Interviewer: The target is adenosylmethionine decarboxylase from the DPANN group. Its binding site consists of a helix and a neighbouring strand.

The target sequence is MKMGMGTHLLVNLYGCPVELLKKSKLVLKLLNETVKEAKLHKVGESEHQFKPYGATAFVLLAESHISIHTWPEKNGMAALDIFTCGKEGDAYEAFKVLTKKFKPTKIEIKRVKR

The starting minibinder is PSEEDARAVLEPLMRKNPDGSVTIDMKQGVPEARRRFAGDDAPPSEVYDELANVLPDIFDWGESGSEADEQRAIRSLLRSVARYKRRAARRNQ

Modelled complex:
Amino acid sequence: MKMGMGTHLLVNLYGCPVELLKKSKLVLKLLNETVKEAKLHKVGESEHQFKPYGATAFVLLAESHISIHTWPEKNGMAALDIFTCGKEGDAYEAFKVLTKKFKPTKIEIKRVKR
Amino acid sequence: PSEEDARAVLEPLMRKNPDGSVTIDMKQGVPEARRRFAGDDAPPSEVYDELANVLPDIFDWGESGSEADEQRAIRSLLRSVARYKRRAARRNQ
Repeated sequence: MKMGMGTHLLVNLYGCPVELLKKSKLVLKLLNETVKEAKLHKVGESEHQFKPYGATAFVLLAESHISIHTWPEKNGMAALDIFTCGKEGDAYEAFKVLTKKFKPTKIEIKRVKR
Repeated sequence: PSEEDARAVLEPLMRKNPDGSVTIDMKQGVPEARRRFAGDDAPPSEVYDELANVLPDIFDWGESGSEADEQRAIRSLLRSVARYKRRAARRNQ
């Protein structure tokens, strides 16, 4: 009964090096690198720095978005949303690049067809 | 590799959870797959890429529960392992 509006990957990362998750500017930089390496088309971005550490970052794509929330204090935990209205493969490509940049020791991933 | 070999790789590396999510063990599971299929010379990132390519078929199988989708996921894993072994063998020459 899915309408075929897109693919949403819900991703939990655990055990990321804490220094990668502390500062919103670095987190956003890693998202932007992911978008470029996955050959997605960025149209906008936003970020928020929590104190003393932790970030929310968002990259708007022509095809949808990628978002992340980080909790460096919780043993390097992060939650990501990867949504694409285009090819499902684009979401998986972004996922593969993201995980190599954030270097988790454990990943939980769920697919939701929209 | 056989169907039984493919299943033996999936369980310690990628665990399919009851809620439809998949857990991937990057700390021990990916290095173990590397040791079993390519030796220690292969880059861990290439092991991850090949194994992550199976995820769509794993999710299809989890959603349907059908034997046809299970067989497709197993074949996808076997193809990924075969590609990985060929790349590892070329690097060792």

How do they meet?

Designer: The binder's second strand pairs with the target strand, while its third helix lies against the target helix. All structures and binding changes here come from a prediction model's assessment of each variant, and none is measured. Each candidate is compared with the parent, the best design so far.

Interviewer: What does Ile24Lys/Asp49Glu do?

Designer: It is predicted to bind far more weakly. Lys24, on the second strand, keeps the backbone hydrogen bond to target Ile107, but Glu49, on the third helix, loses the salt bridge to target Lys100. The binder shifts, and either mutation could be responsible.

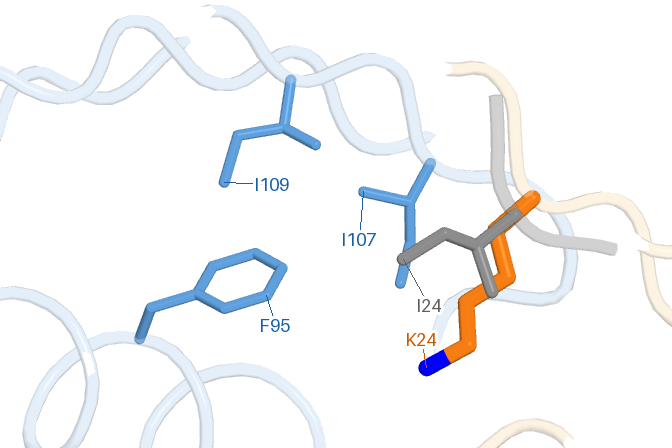
Ile24Lys near target Phe95, Ile107 and Ile109, with the old side chain gray, the new one orange and target residues blue. Only one of the repeated predictions is pictured each time, with dashes for its possible hydrogen bonds; the description keeps to bonds found in a majority of the models.

Interviewer: And Tyr48Ser/Leu55Arg, both on the third helix?

Designer: Predicted affinity is far lower, and the binder cannot be placed reliably. Tyr48 lay against target Phe95, Lys96 and Thr99, and Leu55 against target Tyr92, Phe95 and Ile109. A small polar residue and a charged one probably cover this largely hydrophobic surface poorly.

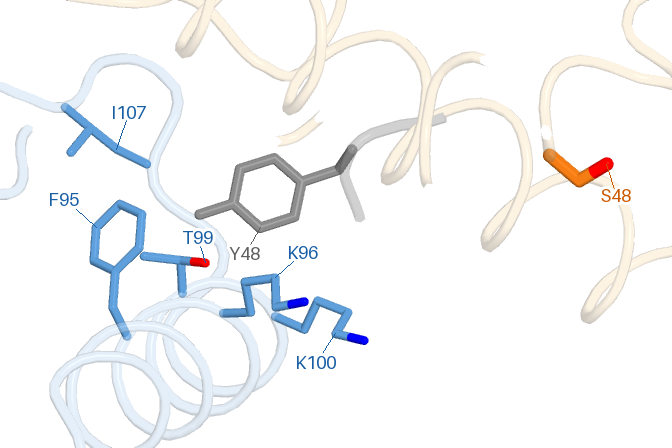
Tyr48Ser overlaid on the parent's pose, with target Phe95, Lys96 and Thr99.

Interviewer: How does Ser21Tyr/Pro56Lys fare?

Designer: It scores far below the parent. The strand's Ser21 touched target Lys110, and the third helix's Pro56 rested on target Tyr92. The new arrangement is too uncertain to show what replaces those contacts.

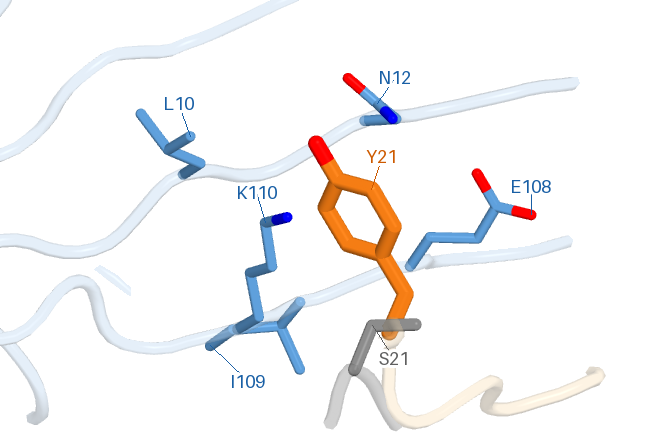
Ser21Tyr near target Glu108, Ile109 and Lys110.

Interviewer: What about Asp19Glu, in a loop?

Designer: Predicted binding is about unchanged, so the parent stays. Asp19 made a backbone hydrogen bond with target Lys110, which the longer glutamate only grazes.

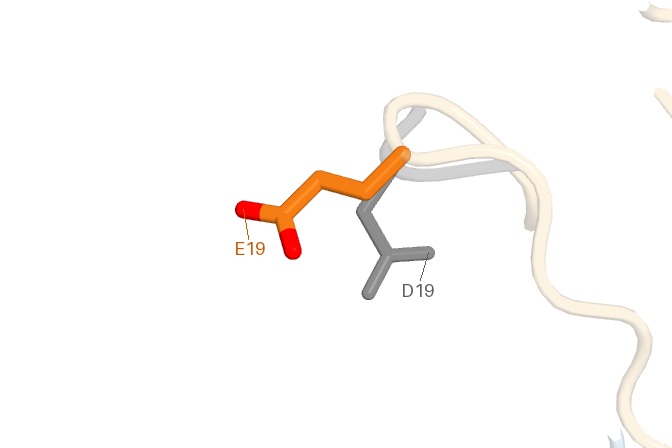
Asp19Glu, with no target residue close enough to draw.

Interviewer: What happens with Ile24Met/Tyr48Phe?

Designer: This candidate is predicted to bind more tightly and becomes the parent. Met24 keeps the strand pairing and reaches target Phe95. Phe48 gives up the hydrogen bond to target Thr99, but retains its packing and adds target Ile107. Better hydrophobic contact is a plausible reason, though neither mutation can be credited alone.

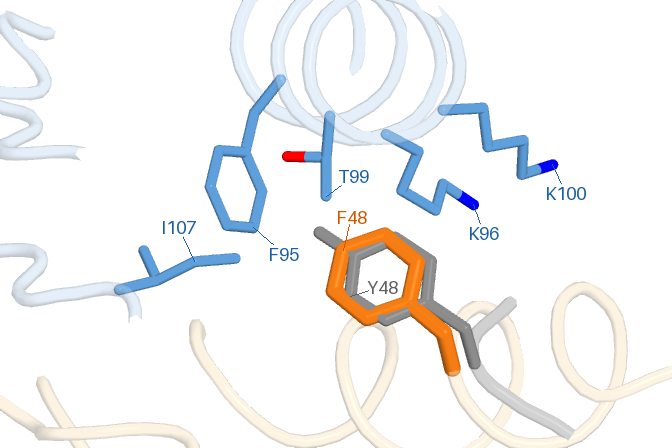
Tyr48Phe among target Phe95, Lys96, Thr99 and Ile107.

Interviewer: And Val22Ile/Asp49Glu?

Designer: It scores level with the parent and is not kept. Ile22 preserves the strand's backbone hydrogen bond to target Ile109. Glu49 still touches target Lys96 but loses the salt bridge to target Lys100, suggesting that the bridge is dispensable.

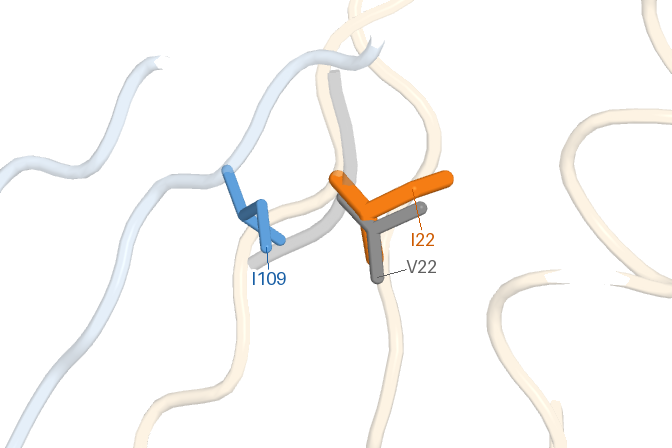
Val22Ile beside target Ile109.

Interviewer: What does Leu13Met/Asp19Glu do?

Designer: The pair is predicted to boost binding, and both mutations carry forward. Position 13, on the first helix, has no lasting target contact before or after, and Glu19 again only brushes target Lys110. The contacts do not explain the gain.

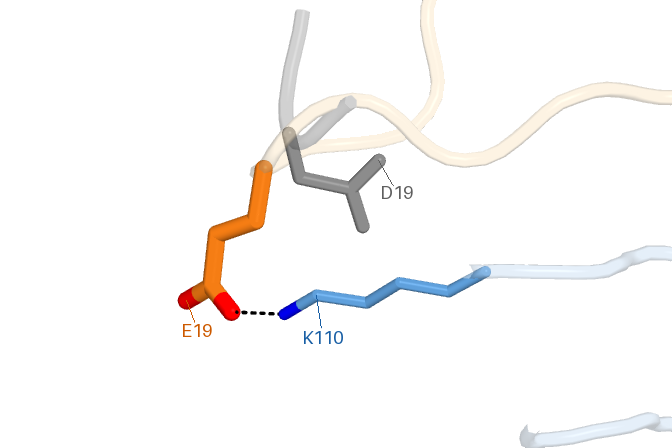
Asp19Glu near target Lys110.

Interviewer: How about Ser45Met/Phe48Asn, on the third helix?

Designer: Predicted affinity is lower. Met45 gains contact with target Thr99, but Asn48 hardly reaches target Thr99 and Ile107, where the ring sat. The methionine apparently cannot make up for the lost aromatic packing.

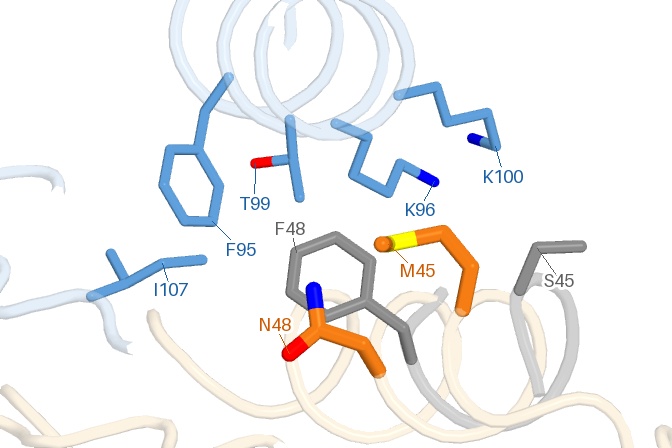
Ser45Met/Phe48Asn with target Phe95, Thr99, Lys100 and Ile107.

Interviewer: And Val22Tyr/Phe59Trp?

Designer: This candidate is predicted to bind far more weakly. Phe59, on the third helix, nestled among target Tyr92, Ile109, Lys110 and Arg111, whereas Trp59 merely skims target Lys96. Tyr22 keeps its backbone bond, but the binder shifts and Phe48 leaves the target helix. Either larger side chain may fit badly.

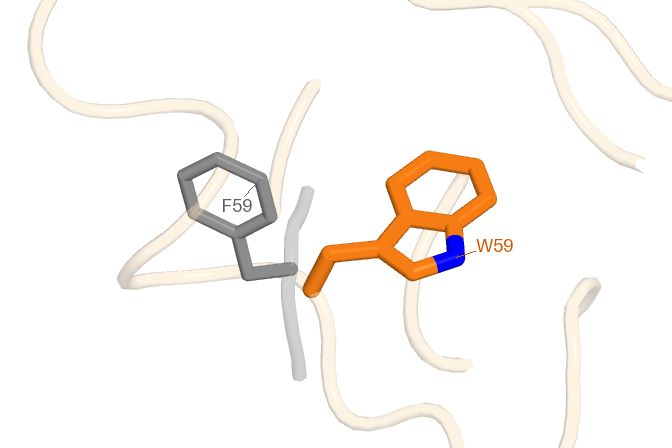
Phe59Trp, with the parent overlaid on the new pose and no target residue close enough to draw.

Interviewer: What does Val22Lys do by itself?

Designer: It scores far below the parent. The backbone bond to target Ile109 survives, yet the binder moves and Phe48 loses target Phe95, Lys96 and Thr99. Since isoleucine is tolerated, a compact, branched hydrophobic residue here may help position the binder's strand and helix.

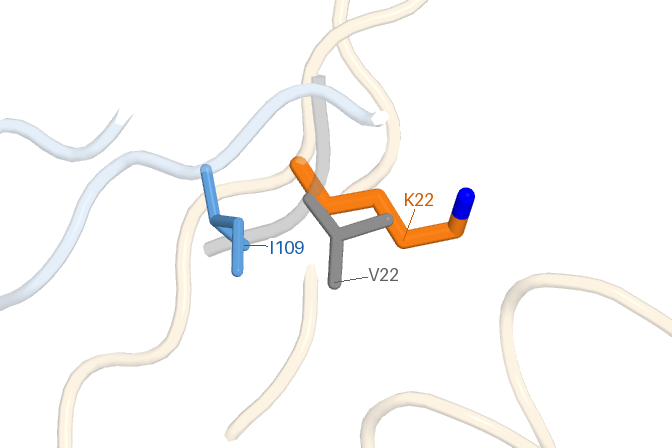
Val22Lys beside target Ile109.

Interviewer: How does Phe59Leu compare?

Designer: It is predicted to diminish binding. Leucine still meets target Tyr92 and Arg111 but no longer reaches target Ile109 or Lys110, so it probably fills the site less completely.

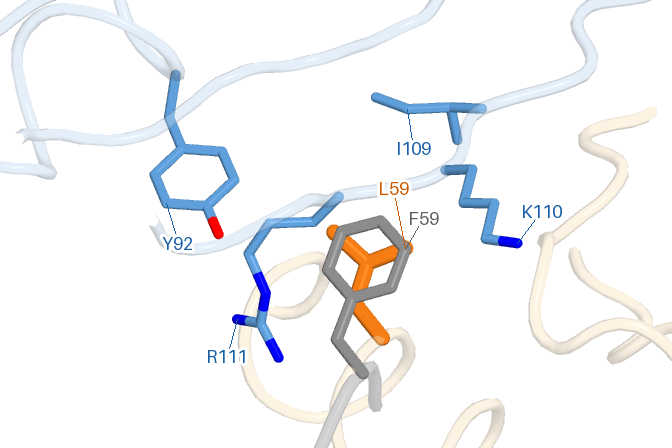
Phe59Leu with target Tyr92, Ile109, Lys110 and Arg111.

Interviewer: And Phe59Glu?

Designer: Predicted affinity is about the same, and Phe59 stays. Glutamate also loses target Ile109 and Lys110, but it hydrogen-bonds to target Tyr92 and the backbone of target Arg111. These polar contacts, which leucine's side chain cannot make, may offset the lost packing.

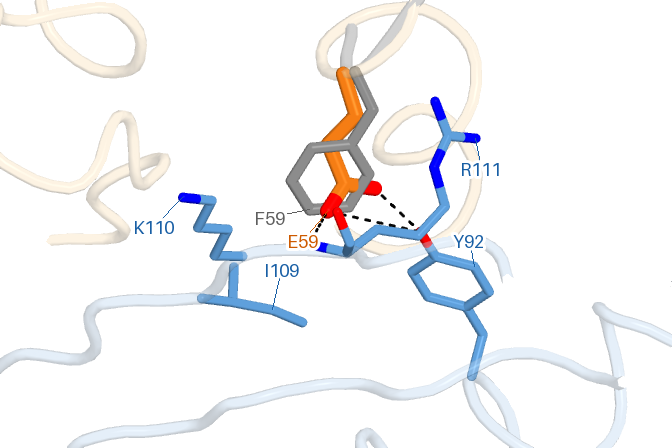
Phe59Glu with target Tyr92, Ile109, Lys110 and Arg111.

Interviewer: What about Met24Ile/Phe48Tyr, restoring those starting residues?

Designer: It scores below the parent. Ile24 touches target Phe95 but lacks methionine's packing against target Ile107. Tyr48 regains the hydrogen bond to target Thr99 while losing target Phe95 and Ile107. As before, that bond seems not to outweigh the pair's hydrophobic contacts.

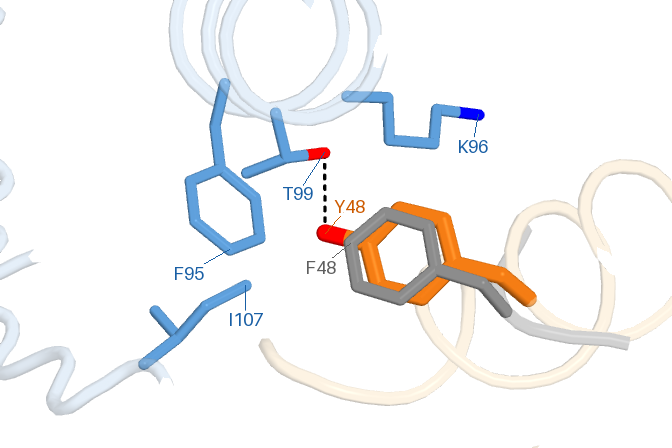
Phe48Tyr among target Phe95, Lys96, Thr99 and Ile107.

Interviewer: What happens with Asn17Tyr/Val22Met?

Designer: Predicted affinity is far lower, with no dependable placement of the binder. Asn17, on the first strand, only grazed target Glu108, while Val22 paired with target Ile109. The result fits a preference for valine or isoleucine at 22, but Tyr17 could also be responsible.

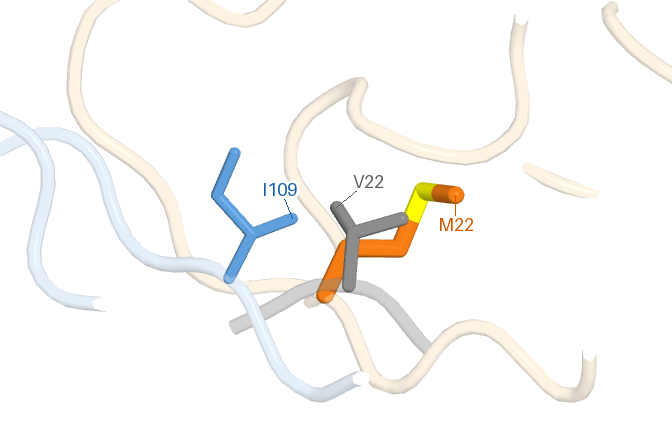
Val22Met beside target Ile109.

Interviewer: How does Phe48His fare?

Designer: It is predicted to bind more tightly and becomes the parent. Histidine leaves target Phe95, Lys96 and Ile107, lies against target Thr99 and Lys103, and hydrogen-bonds to the backbone of target Pro104. Binder Lys27 also regains a backbone bond to target Thr105. A compact ring with polar nitrogens may suit this loop, which neither tyrosine nor asparagine engaged.

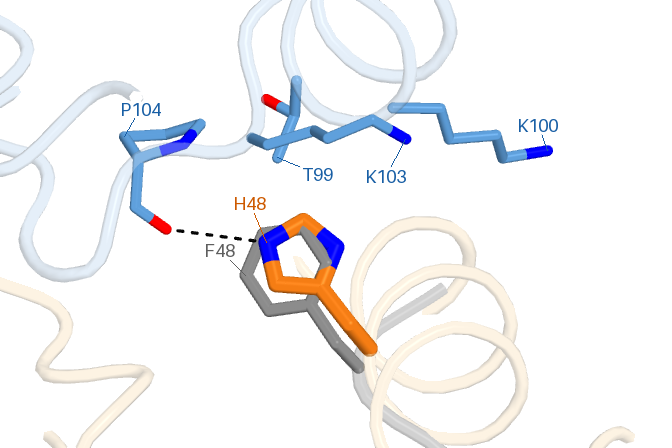
Phe48His, with the parent overlaid on the new pose, near target Thr99, Lys100, Lys103 and Pro104.

Interviewer: And Leu55Val/Glu63Arg, on the third helix?

Designer: It scores about even with the parent and is not kept. Val55 holds on to target Phe95 and trades target Thr99 for Lys96. Arg63 replaces a salt bridge to target Arg111 with a nearby like charge. That would normally be unfavorable, and the contacts leave it unclear why no net cost appears.

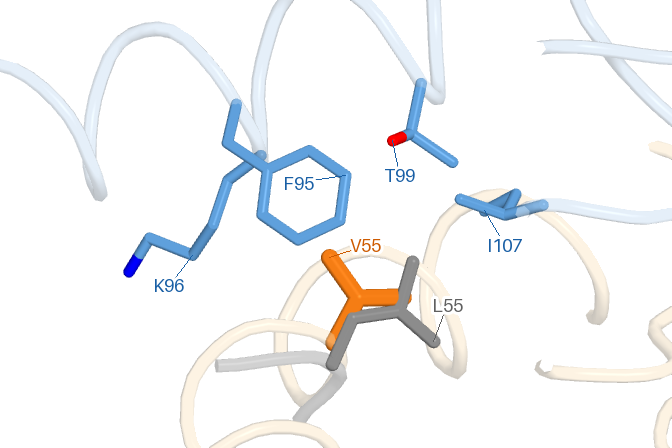
Leu55Val with target Phe95, Lys96, Thr99 and Ile107.

Interviewer: Which design ranks highest overall?

Designer: The one carrying Leu13Met/Asp19Glu/Ile24Met/Tyr48His, which is predicted to bind far more tightly than the start and has a confidently modelled interface.

Its sequence is PSEEDARAVLEPMMRKNPEGSVTMDMKQGVPEARRRFAGDDAPPSEVHDELANVLPDIFDWGESGSEADEQRAIRSLLRSVARYKRRAARRNQ

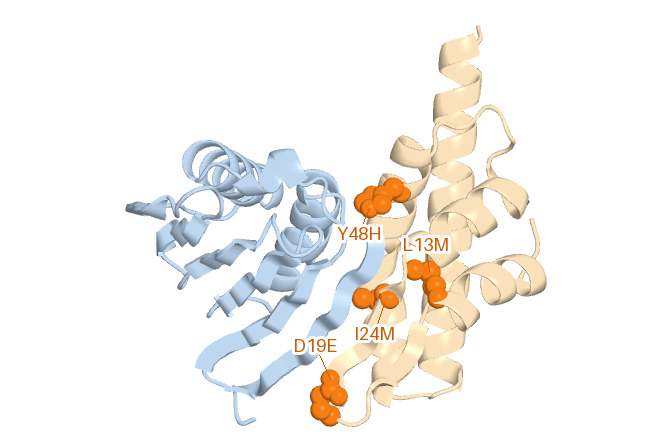
The final complex, with the target pale blue, the binder pale orange and side chains that differ from the start as orange spheres.

Interviewer: What does this target want from a binder?

Designer: The predictions favor backbone pairing from binder positions 22, 24, 26 and 27 to target Ile109, Ile107 and Thr105. Side chains still matter along that stretch: valine or isoleucine suits 22, and methionine at 24 reaches target Phe95, although its benefit is never separated from a change at 48.

On the binder's third helix, they favor histidine at 48, ahead of phenylalanine, and a hydrophobic residue at 55 against target Phe95. Position 59 can either pack broadly, as phenylalanine, or make hydrogen bonds, as glutamate. The salt bridges from 49 and 63 appear less important.

They argue against lysine at 22 and leucine at 59. With less certainty, because the mutations come in pairs, they also disfavor tyrosine or methionine at 22, small polar residues at 48, tryptophan at 59, and positive charges at 24, 55 or 56, near the target's hydrophobic surface.